# A nanobody against the ABM domain-containing protein of Mycoplasmopsis

A tryptophan is the most distinctive residue of this site: a broad aromatic side chain on a helix, with leucines nearby and many charged residues around it. The target is the ABM domain-containing protein from Mycoplasmopsis, and the binder is a nanobody. Everything here is computed, not measured: the structures are models, and the outcomes are predictions drawn from a model's own score of the interface.

Target sequence: MIYAIFRKVKIKLESKSIFEKTVSLWIDEVKKEEYNLSFDGYWVNDNTFIFMERWSTLEKYKKFAKKEEVILQWKSLAKYFSEEIKTYEGNTIC

Starting nanobody: QVQLQESGGGLVQPGGSLRLSCAASGSIFSNGVVGWYRQTPGNQRELVATIYGENITGYADSLKGRFTISRENAENTVYLQMNSLKPEDTAIYYCKYRPSDAPKGGDDYWGQGTQVTVSS

Residues are numbered sequentially along each chain, so the nanobody numbers are not those of an antibody scheme. The tryptophan is W26 of the target. Near it on the helices are the target's L25, F64, V70 and L72, while the target's E29, E33, E34, E68 and E69 make much of the site acidic, and its K32, K67, K75 and K79 add positive charge.

In the starting model, the nanobody's CDR3 sits by the acidic residues: its K96 pairs with the target's E69, and its R98 with the target's E33. In CDR2, the nanobody's Y52 rests against the target's L25 and Q73. This design is the first reference. Each candidate below changes two residues of the current reference.

## 1. Y59→S and R98→S

The mutations Y59→S in CDR2 and R98→S in CDR3 are computed to be unfavorable, and the reference stays as it was. In the reference, the nanobody's Y59 only grazes the target's L72, while its R98 lies along the target's K32 and forms a salt bridge with the target's E33. The model does not settle on a pose for the variant, so its contacts cannot be read. A likely factor is charge, since serine has none to offer E33, but the two mutations are not separated.

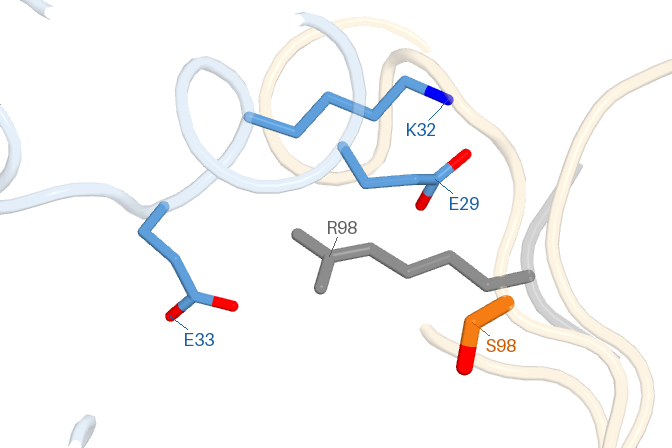
R98→S, with the new side chain in orange, the old one in gray and the target's E29, K32 and E33 in blue. The close-ups each come from a single predicted structure, whose polar contacts are dashed; some don't hold up in repeat predictions, and the text doesn't count them.

## 2. V33→P and Y52→W

V33→P in CDR1 and Y52→W in CDR2 together score far above the reference, a large predicted gain, and both are carried forward. The nanobody's P33 keeps the contact V33 had with the target's E29. Y52 touched the target's L25 and Q73 and hydrogen-bonded to Q73. W52 reaches T22, L25, W26 and Q73 of the target, and the nanobody's N31 now also meets L25. The larger aromatic surface of tryptophan probably suits this greasy patch, although the pair was tested only together.

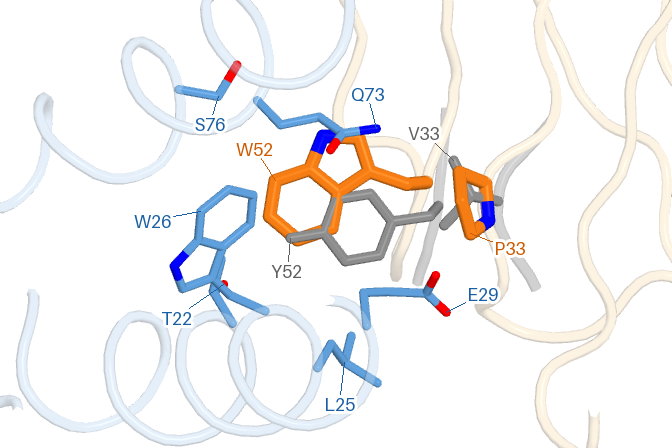
Y52→W and V33→P, with the target's T22, L25, W26, E29, Q73 and S76.

## 3. N31→G and I56→L

With N31→G in CDR1 and I56→L in CDR2, the candidate is expected to be a stronger binder than the reference, and it replaces it. Glycine at 31 keeps only a trace of the contact with the target's L25. At 56, isoleucine lay against the target's T22, whereas leucine lies against S76 and Y80. Nearby, the nanobody's T50 gains a hydrogen bond to the target's Q73, W52 reaches L77, and E54 reaches I18. Leucine and isoleucine are equally greasy but differ in shape, which may explain the new resting place. Which mutation matters more is unknown.

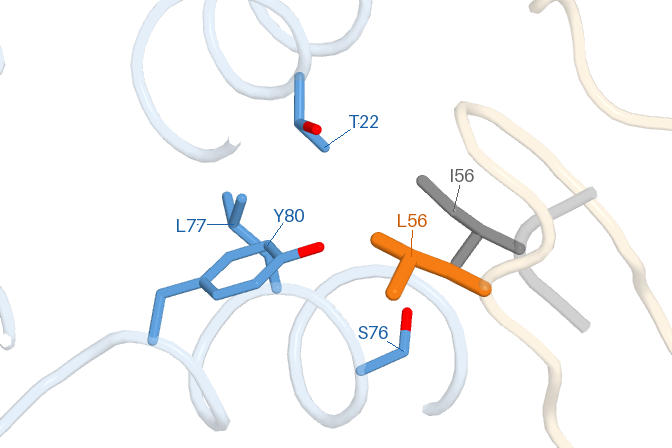
I56→L, with the target's T22, S76, L77 and Y80.

## 4. P103→R and G106→R

P103→R and G106→R, both in CDR3, are predicted to be beneficial, and both are kept in the new reference. Neither original residue had a steady contact with the target. R103 now forms a salt bridge with the target's E34, a natural match of opposite charges, while R106 still finds no steady partner. The pose also shifts: the nanobody's P33 moves from the target's E29 to E69, T50 meets L72, and W52 gains E29 but gives up T22 and a hydrogen bond to S76. The salt bridge is therefore only a probable part of the gain.

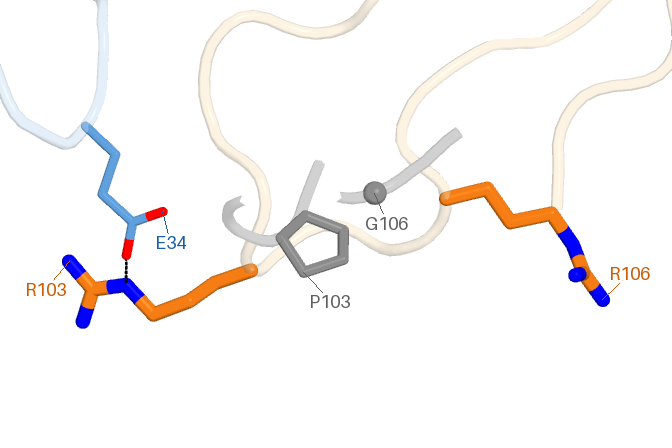
P103→R and G106→R, with the old binder laid onto the new pose and the target's E34 shown.

## 5. L56→F and A102→N

L56→F in CDR2 and A102→N in CDR3 are predicted to be neutral, so the reference does not change. In the shifted pose of the reference, the nanobody's L56 nestles against the target's L25, W26 and Q73. F56 keeps all three, adds T22 and L77, and makes a backbone hydrogen bond to Q73. The residue at 102 has only a faint contact either way, with the target's E34 before and K32 after. Elsewhere, the nanobody's Y37 loses its hydrogen bond to the target's E69, and P33 swings back to E29. The larger ring's extra contacts may simply be offset by these losses.

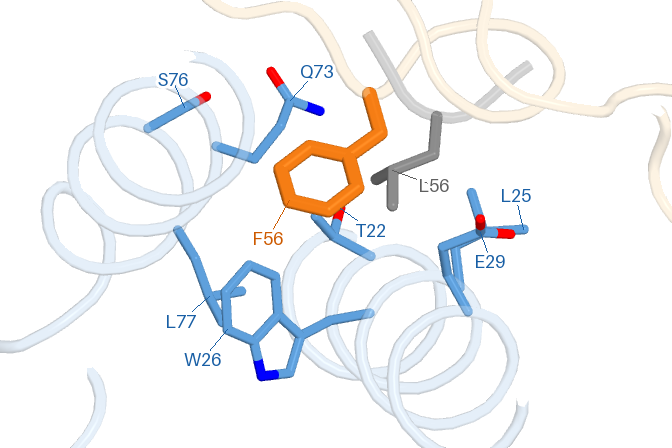
L56→F, with the target's T22, L25, W26, E29, Q73, S76 and L77.

## 6. T50→G and R98→L

The candidate with T50→G in CDR2 and R98→L in CDR3 scores far below the reference and is set aside. In the reference, the nanobody's T50 leans on the target's E69 and L72 and hydrogen-bonds to Q73. Its R98 pairs with the target's E33 and lies along K67, despite the like charge there. The variant has no reliable pose to compare. Leucine cannot replace the charge of arginine, which is one plausible reason, but the loss of threonine's side chain could matter as well.

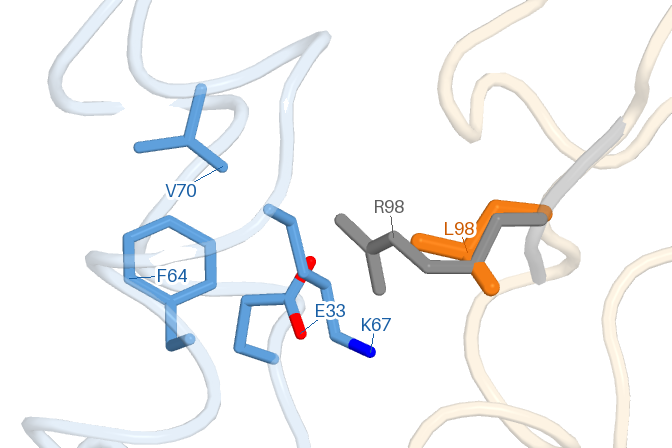
R98→L laid onto the earlier design's pose, with the target's E33, F64, K67 and V70.

## 7. L56→Q and R98→G

L56→Q in CDR2 and R98→G in CDR3 bring a large predicted loss, and the reference stands. L56 had rested on the target's L25, W26 and Q73. Q56 turns instead to T22, S76 and Y80, with hydrogen bonds to T22 and Y80. G98 has no steady contact, so the salt bridge to the target's E33 is gone. The pose moves too, and the nanobody's W52 loses the target's E29 and F64 while gaining T22 and S76. Polar glutamine is probably a poor stand-in for leucine beside L25 and W26, even with new hydrogen bonds, though R98→G clouds the reading.

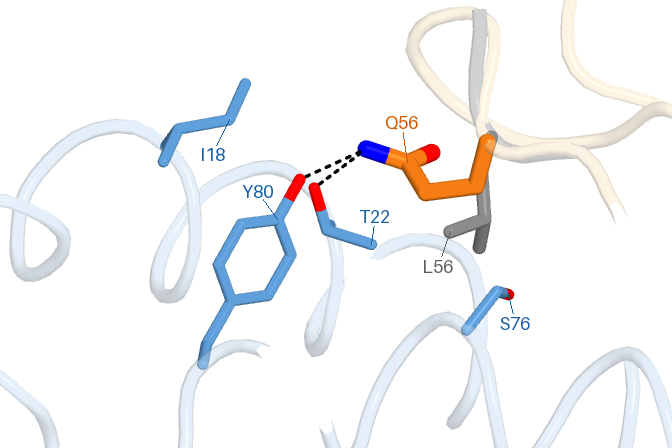
L56→Q, with the old binder laid onto the new pose and the target's I18, T22, S76 and Y80.

## 8. N55→S and G58→P

N55→S and G58→P, both in CDR2, make a candidate that is expected to be a weaker binder than the reference, which is retained. Position 55 looks the same before and after, with a light touch on the target's L25. At 58, glycine made a backbone hydrogen bond to the target's Q73. Proline loses it and sits against L72 and Q73 instead. The nanobody's T50 also leaves L72, W52 leaves Q73, and T57 loses its own backbone hydrogen bond to Q73. Proline is much bulkier than glycine and may be crowding these neighbors.

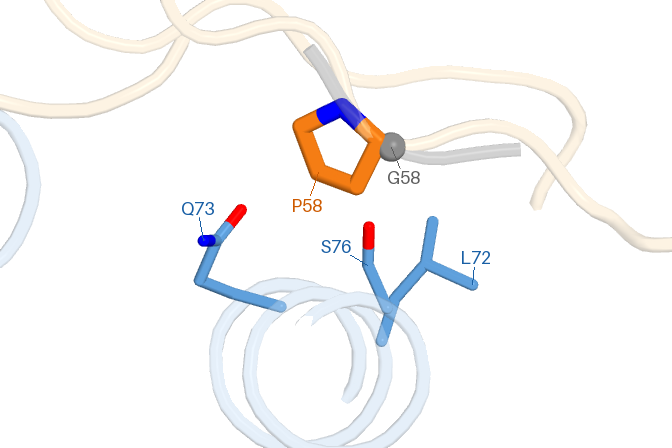
G58→P, with the target's L72, Q73 and S76.

## 9. G58→V and S100→P

G58→V in CDR2 and S100→P in CDR3 are computed to be strongly unfavorable, leaving the reference in place. V58 meets the target's L72 and Q73 but loses glycine's backbone hydrogen bond to Q73. S100 had touched the target's K32 and E33, hydrogen-bonded to E33 and made a backbone-to-backbone hydrogen bond with E34; P100 keeps only K32. The nanobody's R98 gains a salt bridge with the target's E69, while L47, T50 and W52 each lose a contact. Proline has no hydroxyl to replace serine's, a likely part of the loss, but the share of each mutation is unresolved.

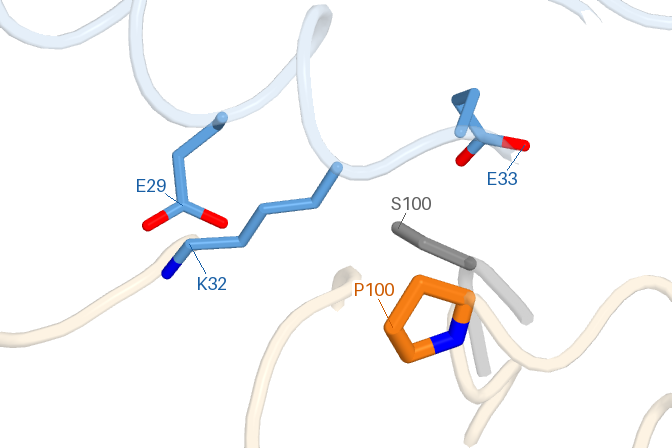
S100→P, with the target's E29, K32 and E33.

## 10. G31→Y and G53→D

G31→Y in CDR1 and G53→D in CDR2 give a candidate that scores far below the reference, so neither is adopted. Y31 does gain a firm contact with the target's K32, which G31 only grazed. D53, however, brings a negative charge close to the target's E29. The nanobody's W52 also loses the target's F64, G58 its backbone hydrogen bond to Q73, and S100 its contact with E33. Repulsion between D53 and E29 is a reasonable suspect, but G31→Y was not tested alone.

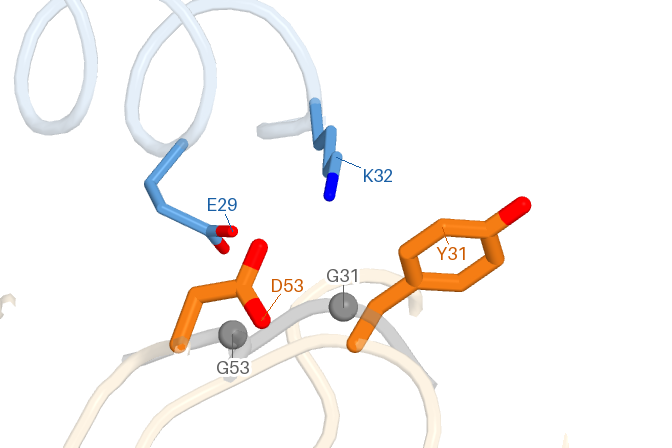
G53→D and G31→Y, with the target's E29 and K32.

## 11. T50→S and A102→I

T50→S in CDR2 and A102→I in CDR3 leave the prediction essentially level with the reference, which is kept. S50 holds on to the target's E69 but gives up L72 and the hydrogen bond to Q73. I102 gains contact with the target's E34 and Y35, where A102 had only a slight touch on E34. The nanobody's G58 also loses its backbone hydrogen bond to Q73. Serine is a close, slightly smaller relative of threonine, and the new contacts at 102 may make up for what it loses.

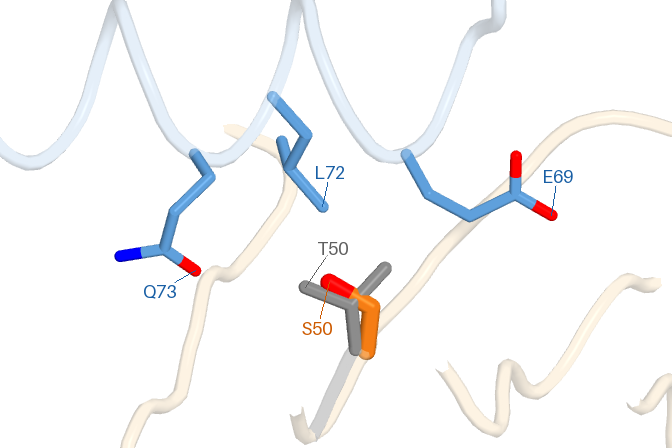
T50→S, with the target's E69, L72 and Q73.

## 12. N55→G and L56→S

N55→G and L56→S, side by side in CDR2, are predicted to be severely deleterious, and the reference is unchanged. N55 had little to lose, with only a slight contact to the target's L25. L56 is more deeply engaged, against the target's L25, W26 and Q73. No dependable pose comes out for the variant, so what replaces those contacts is unknown. Serine is small and polar, probably a poor fit for the greasy surface that leucine covers.

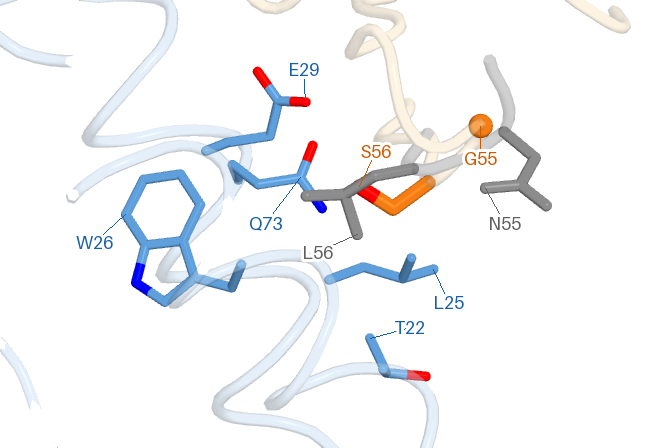
L56→S and N55→G laid onto the earlier design's pose, with the target's T22, L25, W26, E29 and Q73.

## 13. S100→E and R103→T

With S100→E and R103→T in CDR3, the candidate is expected to be a much weaker binder, and the reference holds. S100 loses its contacts and hydrogen bonds with the target's E33 and E34, and E100 merely skims K32. R103 had a salt bridge with the target's E34; T103 has no steady contact. The nanobody's W52 also lets go of the target's F64. Both mutations make the loop more negative near an acidic stretch of the target, which may well explain the loss, though not how it divides between them.

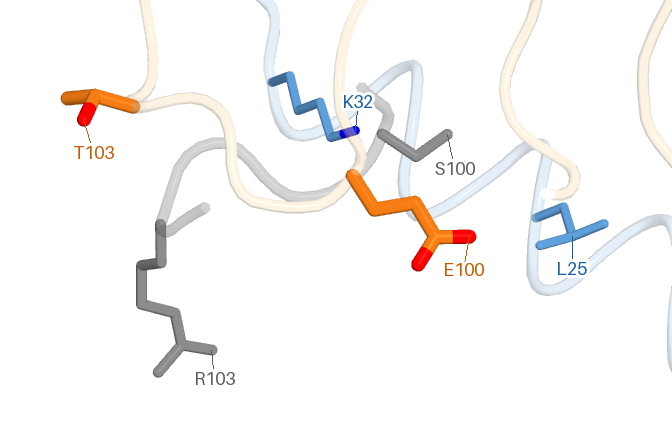
S100→E and R103→T, with the old binder laid onto the new pose and the target's L25 and K32.

## 14. T57→K and G58→A

T57→K and G58→A, neighbors in CDR2, score above the reference, and both are carried forward. K57 keeps the backbone hydrogen bond that T57 made to the target's Q73, and no contact is seen for its longer side chain. A58 loses glycine's backbone hydrogen bond to Q73 but gains contact with the target's L72 and Q73. Alanine's small size may allow that contact without crowding, but the contribution of K57 cannot be separated.

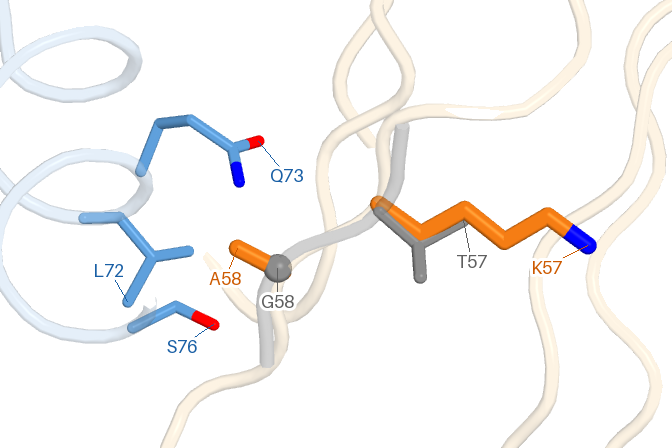
G58→A and T57→K, with the target's L72, Q73 and S76.

## 15. P33→Y and Y59→I

P33→Y in CDR1 and Y59→I in CDR2 amount to a predicted loss, and the reference remains. Both positions keep their old partners: Y33 still rests on the target's E69, and I59 still only grazes L72. The changes lie around them. The nanobody's Y37 loses its hydrogen bond to the target's E69, W52 leaves Q73, and D61 loses its salt bridge with K75, while R98 gains one with E69. Tyrosine is larger than proline and may be displacing its surroundings.

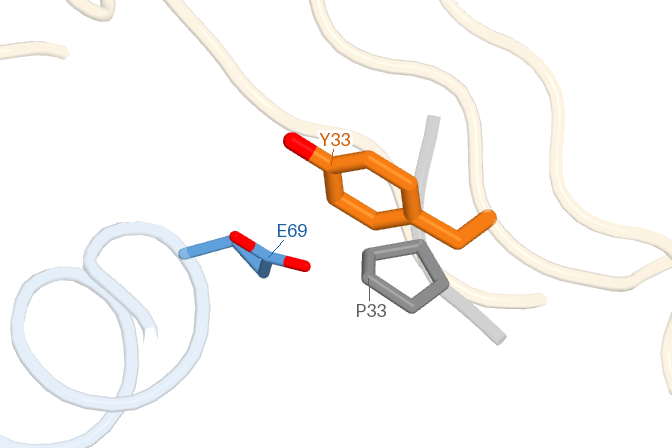
P33→Y, with the target's E69.

## 16. K96→H and R98→E

K96→H and R98→E, both in CDR3, are computed to be unfavorable, so the reference is not replaced. K96 had a salt bridge with the target's E69, and H96 has a hydrogen bond there instead. E98 reverses the charge of R98: it gives up the target's E33, pairs with K67, and comes close to the like charge of E69. The nanobody's S100 also loses its backbone hydrogen bond with E34. Less positive charge facing an acidic surface is the probable cause, shared in unknown measure.

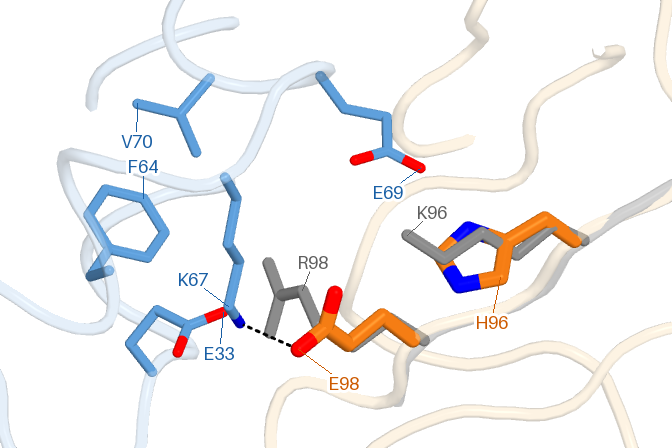
R98→E and K96→H, with the target's E33, F64, K67, E69 and V70.

## 17. A58→V and Y59→R

A58→V and Y59→R in CDR2 put the candidate far below the reference, which is kept. A58 had sat against the target's L72 and Q73, and Y59 had only a slight contact with L72. The variant's pose is too uncertain to show what either new side chain does. Valine is bulkier than alanine and may not fit at 58, but arginine at 59 could be equally responsible.

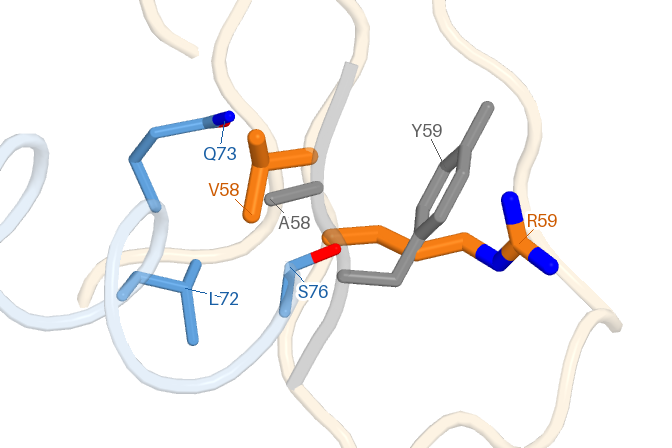
A58→V and Y59→R, with the target's L72, Q73 and S76.

## 18. Y59→V and A102→R

Y59→V in CDR2 and A102→R in CDR3 are predicted to be neutral, and the reference is not updated. V59 touches the target's L72 as lightly as Y59 did, and R102 is no more engaged with the target's E34 than A102 was. Neither position appears to carry much of the interface, which fits the flat result.

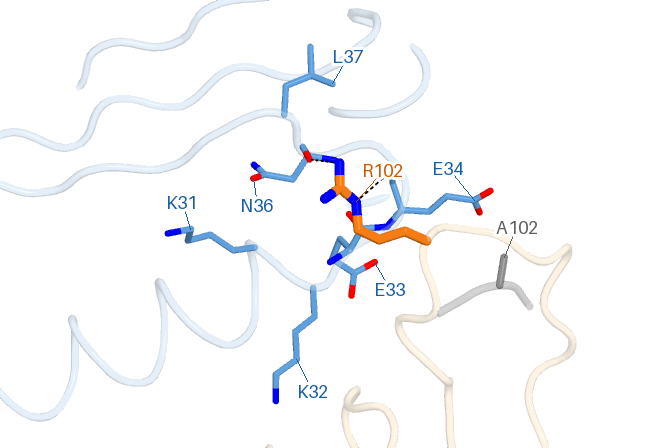
A102→R, with the old binder laid onto the new pose and the target's K31, K32, E33, E34, N36 and L37.

## The final design

The best design is the reference set by candidate 14. It carries N31→G, V33→P, Y52→W, I56→L, T57→K, G58→A, P103→R and G106→R, and it scores far above the starting nanobody, with a confidently modelled interface.

Final nanobody: QVQLQESGGGLVQPGGSLRLSCAASGSIFSGGPVGWYRQTPGNQRELVATIWGENLKAYADSLKGRFTISRENAENTVYLQMNSLKPEDTAIYYCKYRPSDARKGRDDYWGQGTQVTVSS

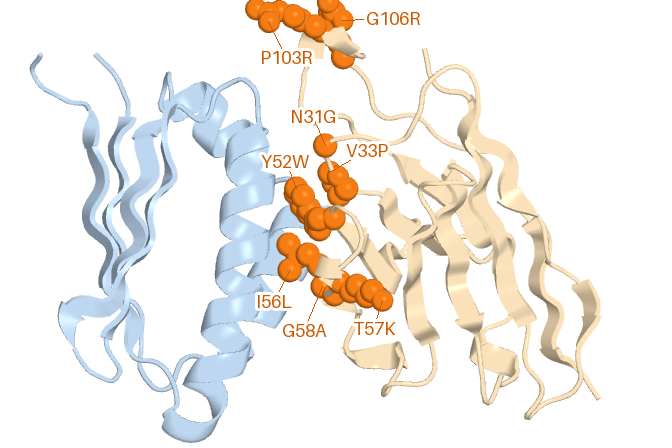
The whole final complex, with the target in pale blue, the binder in pale orange and the side chains that differ from the start as orange spheres.

## What this target wants from a binder

The predictions favor a greasy CDR2 against the helices around the target's W26. Nanobody position 52 favors a large aromatic: W52 spans the target's W26, E29, F64, E69, V70 and Q73. Position 56 favors a greasy side chain. Leucine serves well and phenylalanine scores level, while glutamine and serine both came with large predicted losses, each alongside a second mutation. Position 58 favors something very small. Alanine came with a gain, while proline and valine came with losses.

CDR3 should bring positive charge to the target's acidic residues. K96 pairs with E69 and R98 with E33. Every replacement tried at 98, whether serine, leucine, glycine or glutamate, came with a predicted loss, though never alone. R103 is favored opposite the target's E34, and S100 looks worth keeping for its hydrogen bonds to E33 and E34. In the framework, D61 pairs with the target's K75 and K79 and was never varied.

The things to avoid are negative charge near the target's E29, E33 and E34, polar side chains at 56, and bulk at 58. Position 102 is the freest, as asparagine, isoleucine and arginine all came out level there. Position 59 accepts valine, but its other replacements arrived in losing pairs. Because every candidate carried two mutations, these preferences are best read as patterns across pairs, not as proven effects of single residues.